An aspartate in a short helical turn stands out on the C-type lysozyme inhibitor domain-containing protein of Methylophilus sp. TWE2. Both chains of the starting antibody Fv, VH and VL, meet it, and the site extends over nearby strands and loops.

Target: MKSVTYLGTFAATFLILCTGCSHKIEETYESISNPKLKLEINNKEATISSDSGSIKYEVAASGSNGFRLKRPGSSYELGFDRQGNTWVCDQCVQPEHTLPTTWEKK

Starting design: VH: EVQLVQSGAEVKKPGASVKVSCKASGYTFTEYFYHWVRQAPGQGLEWMGRIVALIGNTNYAQKFQGRVTMTRDTSISTAYMELSRLRSDDTAVYYCARSGFEYWGQGTLVTVSS VL: QSVLTQPPSVSEAPRQRVTISCSGSSSIFEDYAIHWYQQLPGKAPKLLIYYDDKRVAGVSDRFSGSKSGTSASLAISGLQSEDEADYYCAATNKISSSTVFGGGTKLTVL

Modelled complex:
Amino acid sequence: MKSVTYLGTFAATFLILCTGCSHKIEETYESISNPKLKLEINNKEATISSDSGSIKYEVAASGSNGFRLKRPGSSYELGFDRQGNTWVCDQCVQPEHTLPTTWEKK
Amino acid sequence: EVQLVQSGAEVKKPGASVKVSCKASGYTFTEYFYHWVRQAPGQGLEWMGRIVALIGNTNYAQKFQGRVTMTRDTSISTAYMELSRLRSDDTAVYYCARSGFEYWGQGTLVTVSS
Amino acid sequence: QSVLTQPPSVSEAPRQRVTISCSGSSSIFEDYAIHWYQQLPGKAPKLLIYYDDKRVAGVSDRFSGSKSGTSASLAISGLQSEDEADYYCAATNKISSSTVFGGGTKLTVL
């Protein structure tokens, strides 16, 4: 869910709310404890990848304080909460699904 | 092989503080965060907060804000929970649990009595 | 002060099925994942079901979880005497992992 243009003045009818959509966000994060694990966000999609494979997610929300990733068809979400220069993901540790909890933006 | 071993039982007077330790073994301590959960006699489980081992950041349940301090010492793979200004209704078994809640310490009984 | 309501106790005969309920507000059930724990007397809690309906590896398939609306359920089929325990639901915030536990349900196998 990306929308248009909060940041600007807006006459947009659907103005409602989320600022802007018309721009593509491209961000890269690395696990602090395992730098071979990378998280790349491109607009509405995210990929967590390593030397041995990757998993795709939807970006459920994003902003200056963090972002949330979701697997399609699942209630399971990964919330990345910004703590200074570190993004903390409490939900990254789950039974049978263990990803590092601390990430940094590159 | 994953283990969380907690410090022994304690008896405290009202107004004192208690610090419970939780030593991890069998894995890399700093890859996880640690919850603290307590259980008063005959009562249910109560979440107190968690600490991210690598960076030391904490998130406390509102009920315990101002009385609880969670810390860790990464050199000895140990998490700590300190509760101050104890009162009789703080009598409980205190558990640490690794993130994901699959692995729990054995519990530490803290008794607060005059 | 549990925001999650469980019956204080349930009982059922061996080999039968029992369901333990957990209810709360719509905001809890929308923004939080539901987990279920078994606590045997004198033991630390054991995670059975996480994220509403996912069973932990090694937990018997006699245990199942579900979530609908403002209610979640733990079902135990083929009841055995060793299932006699306290059972807790918990709601964990999907972002911060702030957690609340239900009041617990004592299961008796008659």
């Amino acid at each position: 869910m990306k929308s248009v243009t909060y940041l600007g003045t807006f006459a947009a009818t659907f103005l409602i709310l989320c600022t802007g959509c018309s721009h593509k966000i491209e961000e890269t994060y690395e696990s602090i404890s395992n730098p071979k694990l990378k998280l790349e966000i491109n607009n509405k999609e995210a990929t967590i990848s390593s030397d041995s494979g990757s998993i795709k997610y939807e970006v459920a929300a994003s902003g200056s304080n963090g972002f949330r990733l979701k697997r399609p068809g699942s209630s399971y979400e990964l919330g990345f909460d910004r703590q200074g220069n570190t993004w903390v993901c409490d939900q990254c540790v789950q039974p049978e699904h263990t990803l590092p909890t601390t990430w940094e933006k590159k | 092989e994953v283990q969380l071993v907690q410090s022994g039982a304690e008896v405290k007077k009202p107004g004192a503080s208690v610090k419970v330790s939780c030593k991890a073994s069998g894995y890399t301590f700093t890859e996880y965060f640690y919850h603290w959960v307590r259980q008063a006699p005959g009562q249910g489980l109560e979440w107190m907060g968690r600490i991210v081992a690598l960076i030391g950041n904490t998130n406390y349940a509102q009920k315990f804000q101002g009385r609880v301090t969670m810390t860790r010492d990464t050199s000895i793979s140990t998490a700590y929970m300190e509760l101050s200004r104890l009162r009789s209704d703080d009598t409980a078994v205190y558990y640490c649990a690794r993130s994901g809640f699959e692995y729990w310490g054995q519990g530490t009984l803290v008794t607060v009595s005059s | 002060q549990s925001v999650l309501t469980q019956p204080p106790s349930v009982s059922e005969a061996p080999r039968q099925r029992v369901t333990i309920s957990c209810s709360g507000s719509s905001s809890i059930f929308e923004d939080y994942a539901i987990h279920w724990y078994q606590q045997l007397p004198g033991k630390a809690p054991k995670l059975l079901i996480y994220y509403d309906d996912k069973r932990v590896a090694g937990v018997s398939d006699r245990f199942s979880g579900s979530k609908s609306g403002t209610s979640a359920s733990l079902a135990i089929s083929g009841l055995q005497s060793e299932d006699e325990a306290d059972y807790y639901c918990a709601a964990t915030n999907k972002i911060s992992s702030s957690t609340v536990f239900g009041g617990g349900t004592k299961l008796t196998v008659l």

Every structure and binding verdict here is predicted by computation, and none is measured. Binder residues are marked VH or VL and numbered sequentially along each chain, not by an antibody scheme. Each mutant is made from and compared with the reference, the best design so far.

## Mutant 1

Problem. VH Phe33 rests against target Asp90 and Thr101, while VL Ser96 grazes Asp90. What do VH F33I and VL S96T do together?

Solution. Predicted binding is greatly reduced, and no reliable pose emerges. Both substitutions add branching near the backbone, but their effects cannot be separated.

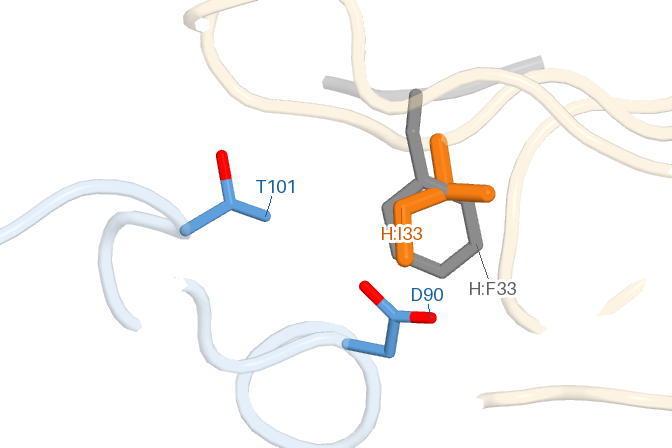
VH F33I overlaid on the reference pose, with the old side chain gray, the new one orange, and target Asp90 and Thr101 blue. The close-ups each come from a single predicted structure, whose polar contacts are dashed; the text goes by what most predictions agree on, which may be fewer bonds.

## Mutant 2

Problem. VL Asp52, in CDR-L2, only brushes target Ser75. How does VL D52Y fare?

Solution. Predicted affinity falls sharply, with no dependable pose. So slight a contact does not explain this; the ring may be too bulky, or the aspartate may support its loop.

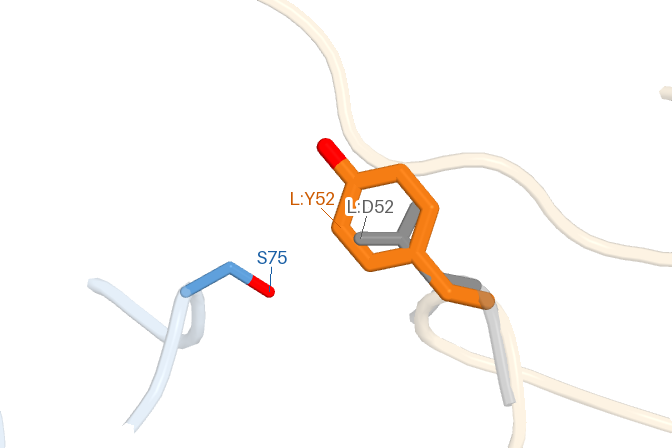
VL D52Y overlaid on the reference pose beside target Ser75.

## Mutant 3

Problem. VH Asn57, in CDR-H2, hydrogen-bonds to target Gln83. What if VH N57S accompanies VL D52Y?

Solution. The calculation strongly disfavors the pair and cannot place the binder confidently. VL D52Y does that alone, so the serine's effect remains unknown.

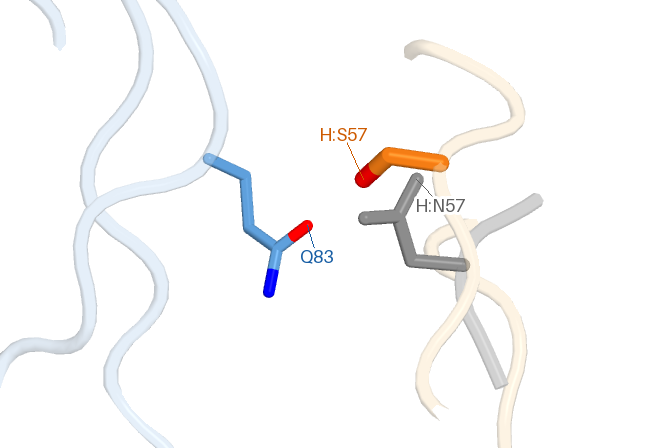
VH N57S beside target Gln83.

## Mutant 4

Problem. VL Lys94, in CDR-L3, lightly touches target Glu77, Gly79 and Gln91. What follows from VL K94F?

Solution. Predicted binding is reduced, and the pose becomes uncertain. A flexible, positive side chain probably suits this polar patch better than a phenyl ring.

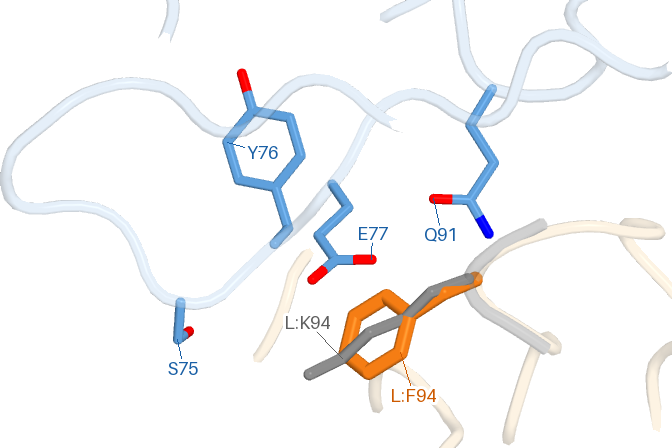
VL K94F with target Ser75, Tyr76, Glu77 and Gln91.

## Mutant 5

Problem. VH Tyr32, in CDR-H1, lies against target Val93 and Thr98. What does VH Y32T do?

Solution. Predicted affinity falls steeply, leaving no trustworthy pose. Threonine is probably too short to cover target Val93 as the ring does.

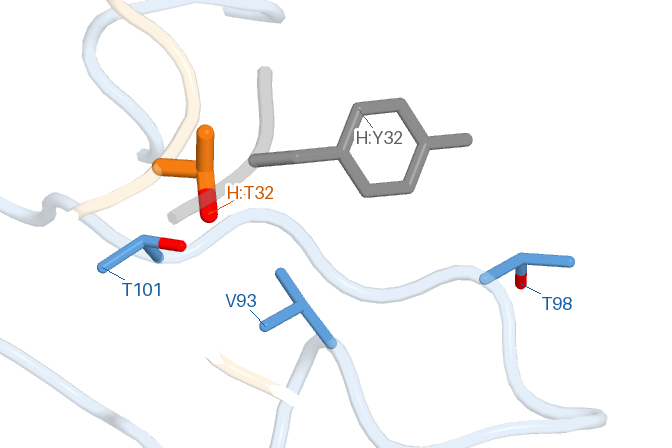
VH Y32T with target Val93, Thr98 and Thr101.

## Mutant 6

Problem. VL Val56 skims target Pro95, and VL Ile95 leans on target Arg68. How do VL V56L and VL I95S fare?

Solution. They are heavily disfavored by the calculation, which settles on no pose. Serine may forfeit packing along the arginine's hydrocarbon stem, though the leucine could also contribute.

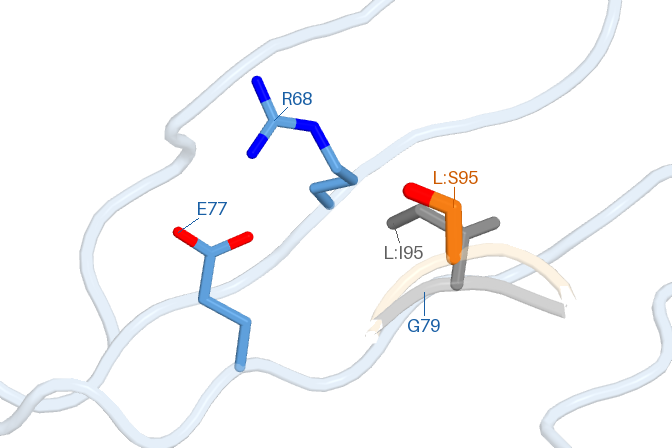
VL I95S overlaid on the reference pose with target Arg68, Glu77 and Gly79.

## Mutant 7

Problem. VH Phe33 contacts target Asp90 and Thr101, and VH Leu54, in CDR-H2, contacts target Ile32 and Thr102. What comes of VH F33I with VH L54N?

Solution. Predicted binding is greatly improved, and this mutant replaces the start as the reference. VH Ile33 keeps both contacts and adds target Val88, while VH Asn54 hydrogen-bonds to target Thr102. Elsewhere, VH Arg50 gains a salt bridge with target Asp81, and VL Tyr50 and VL Lys54 meet target Tyr76.

A smaller hydrophobe and a polar partner for the threonine may let the whole Fv seat better. Neither substitution is isolated, and mutant 1 shows that VH F33I does not guarantee a gain.

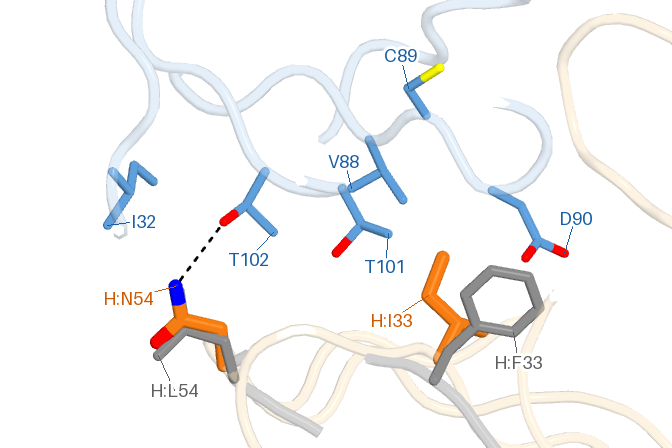
VH F33I and VH L54N with target Ile32, Val88, Asp90, Thr101 and Thr102.

## Mutant 8

Problem. VH Asn57 touches and hydrogen-bonds to target Gln83, while VL Val56 just reaches target Pro95. What do VH N57Y and VL V56I do?

Solution. Predicted affinity falls. VL Ile56 now sits against the proline, and VH Tyr57 contacts the glutamine without the hydrogen bond. That lost bond is a plausible but unproven cause.

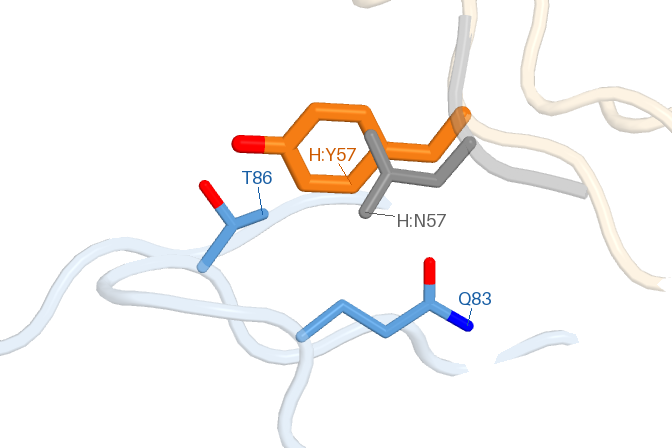
VH N57Y with target Gln83 and Thr86.

## Mutant 9

Problem. VH Glu31, in CDR-H1, shares a backbone hydrogen bond with target Thr101. What is the effect of VH E31K?

Solution. Predicted binding is much reduced, and no convincing pose is found. Lysine could in principle keep a backbone bond, so the side chain's charge or shape probably matters.

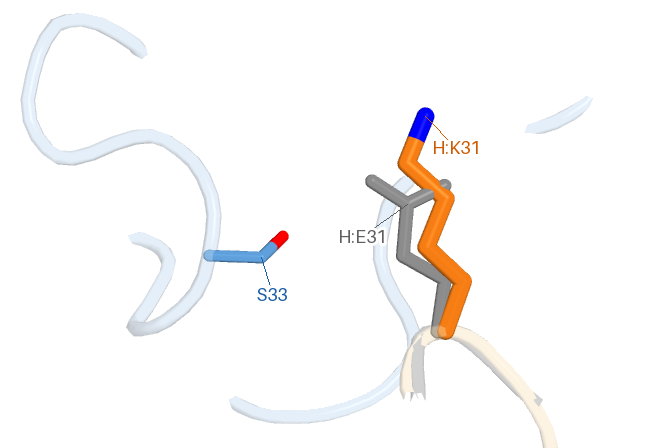
VH E31K overlaid on the reference pose near target Ser33.

## Mutant 10

Problem. VH Glu102, in CDR-H3, sits against target Pro95. How does VH E102V fare?

Solution. Predicted affinity rises, and the substitution joins the reference. The valine has no persistent target contact, but VL Ser97 gains a hydrogen bond to target Gln91. The benefit may be indirect, or may come from removing a charge beside the nonpolar proline.

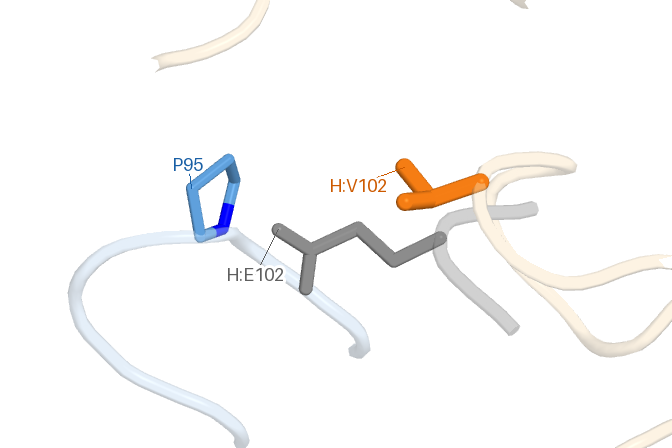
VH E102V near target Pro95.

## Mutant 11

Problem. VL Asn93, in CDR-L3, now only grazes target Gln91. What does VL N93S do?

Solution. Predicted binding is essentially unchanged, so the reference stands. VL Ser93 has a backbone hydrogen bond with target Gln91, which probably depends little on the choice between these small polar residues.

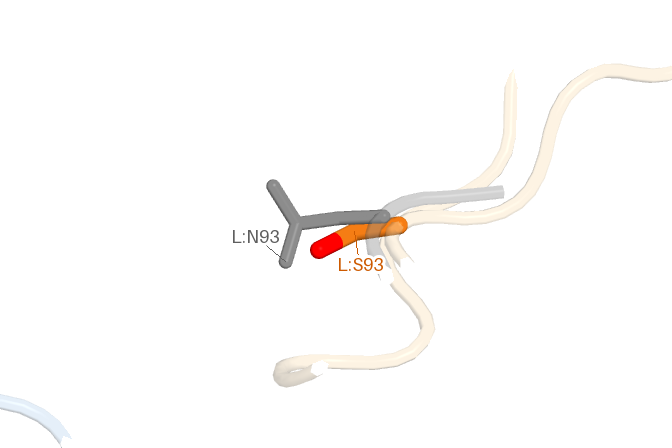
VL N93S, with no target residue close enough to draw.

## Mutant 12

Problem. VL Tyr51, in CDR-L2, covers target Ser75, Tyr76 and Glu77 and hydrogen-bonds to the Glu77 backbone. What follows from VL Y51V?

Solution. Predicted affinity holds about level, and the reference keeps its tyrosine. Valine retains only the contact with target Tyr76, but VL Lys94 gains a salt bridge with target Glu77, which may compensate.

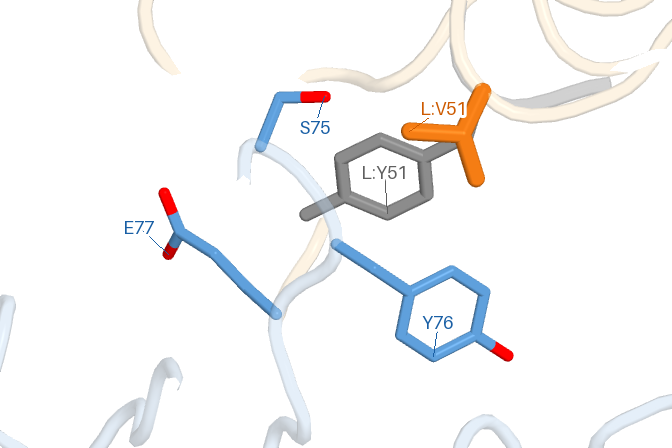
VL Y51V with target Ser75, Tyr76 and Glu77.

## Mutant 13

Problem. VL Lys94 now lies against target Arg68, bringing two positive charges close. How does VL K94P fare?

Solution. The calculation disfavors it. Proline keeps the arginine contact and bonds backbone to backbone with target Gly79, while VL Tyr51 gains hydrogen bonds to target Ser75 and Gln91. However, VH Ser99 loses its hydrogen bond to target Asp90, and VL Tyr50 and VL Lys54 stop packing against target Tyr76. A stiffer loop may shift the Fv, costing more than charge relief returns.

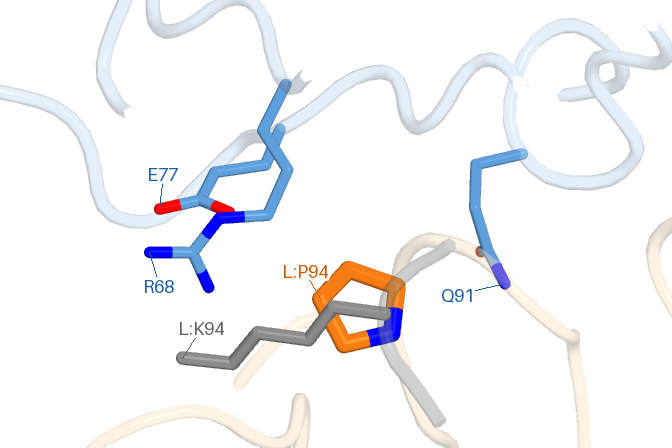
VL K94P with target Arg68, Glu77 and Gln91.

## Mutant 14

Problem. VH Ile33 nestles against target Val88, Asp90 and Thr101, and VL Asn93 brushes target Gln91. What do VH I33K and VL N93Y do?

Solution. Predicted binding is severely reduced, with no credible pose. Burying lysine may be costly even beside an aspartate, or tyrosine may crowd CDR-L3.

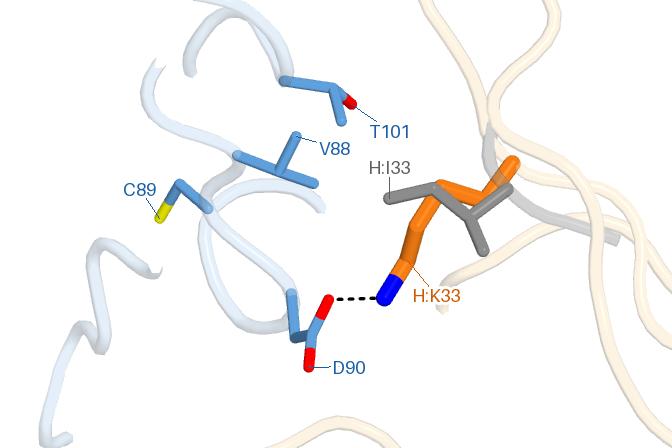
VH I33K with target Val88, Cys89, Asp90 and Thr101.

## Mutant 15

Problem. VH Ile55 contacts target Thr86, and VL Ile95 contacts target Arg68 and Asp81. What comes of VH I55W with VL I95G?

Solution. Predicted affinity falls a long way. The tryptophan lies on target Ile32 and Thr102 instead, and the glycine only skims the surface. VL Lys94 gains contacts with target Glu77 and Gly79, but VH Glu31, Ile33 and Arg50 lose their respective links to target Ser33, Val88 and Asp81. Added bulk on one side and lost packing on the other may tilt the binder.

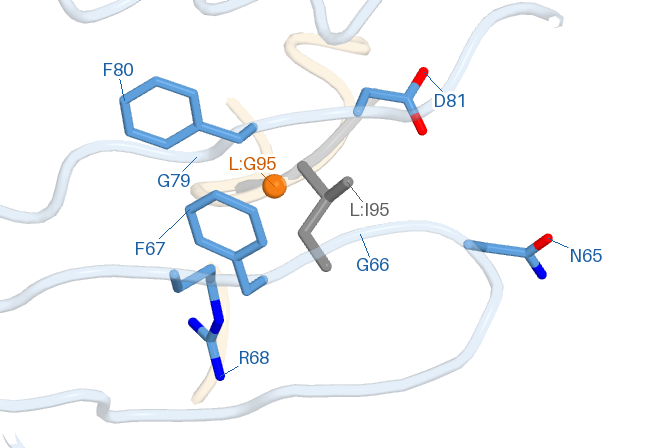
VL I95G with target residues including Arg68, Gly79, Phe80 and Asp81.

## Mutant 16

Problem. VH Ile55 rests on target Thr86, while VL Thr92 hardly reaches target Gln91. How do VH I55Q and VL T92E fare?

Solution. Predicted binding is reduced. VH Gln55 moves to target Ile32 and Thr102, and VL Glu92 hydrogen-bonds to target Gln91. Salt bridges form with target Asp90 and Glu77, yet VH Glu31 loses its bonds to target Ser33 and Thr101, and VH Ile33 leaves target Val88. Similar losses in mutant 15 suggest, without proving, that VH Ile55 helps position CDR-H1.

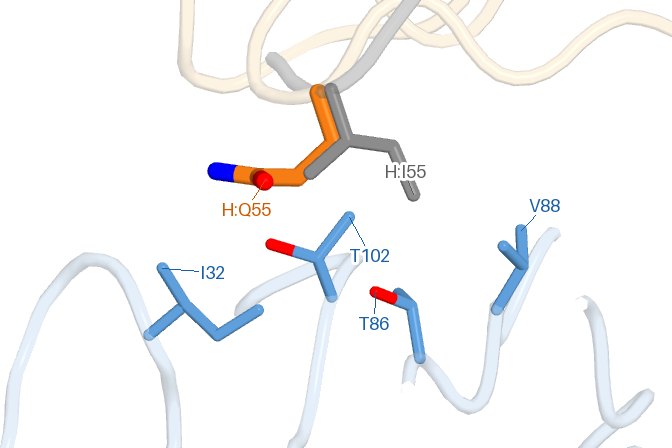
VH I55Q with target Ile32, Thr86, Val88 and Thr102.

## What the target wants

The best design is mutant 10, carrying VH F33I, L54N and E102V. Its modelled interface is confident, and its predicted binding is greatly improved over the start.

Final design: VH: EVQLVQSGAEVKKPGASVKVSCKASGYTFTEYIYHWVRQAPGQGLEWMGRIVANIGNTNYAQKFQGRVTMTRDTSISTAYMELSRLRSDDTAVYYCARSGFVYWGQGTLVTVSS VL: QSVLTQPPSVSEAPRQRVTISCSGSSSIFEDYAIHWYQQLPGKAPKLLIYYDDKRVAGVSDRFSGSKSGTSASLAISGLQSEDEADYYCAATNKISSSTVFGGGTKLTVL

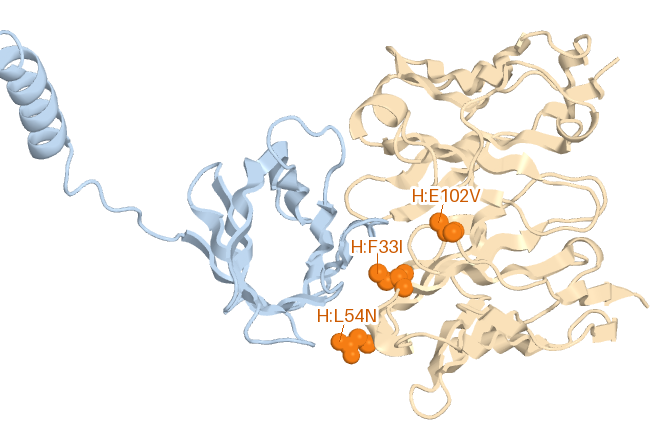
The final complex, with the target pale blue, the binder pale orange and the substituted side chains as orange spheres.

The predictions favor surrounding target Asp90 with hydrogen-bond donors, here VH His35, VH Ser99 and VL Ser97. Beside these, they favor hydrophobic cover: VH Ile33 and Val52 on target Val88, VH Ile55 on target Thr86, and the ring of VH Tyr32 on target Val93.

Farther out, the favored design pairs VH Glu31 with target Ser33 and Thr101, and VH Asn54 with target Thr102. Salt bridges join VH Arg50 to target Asp81 and VL Asp31 to target Arg68, while VL Ile95 packs against both target residues. Valine is preferred to glutamate at VH 102, and VL 51 and VL 93 tolerate valine and serine, respectively.

The predictions argue against lysine at VH 31, threonine at VH 32, tyrosine at VL 52, and phenylalanine or proline at VL 94. Less certainly, since the evidence comes from paired substitutions, they discourage a positive charge at VH 33 and the replacement of VH Ile55, VH Asn57 or VL Ile95.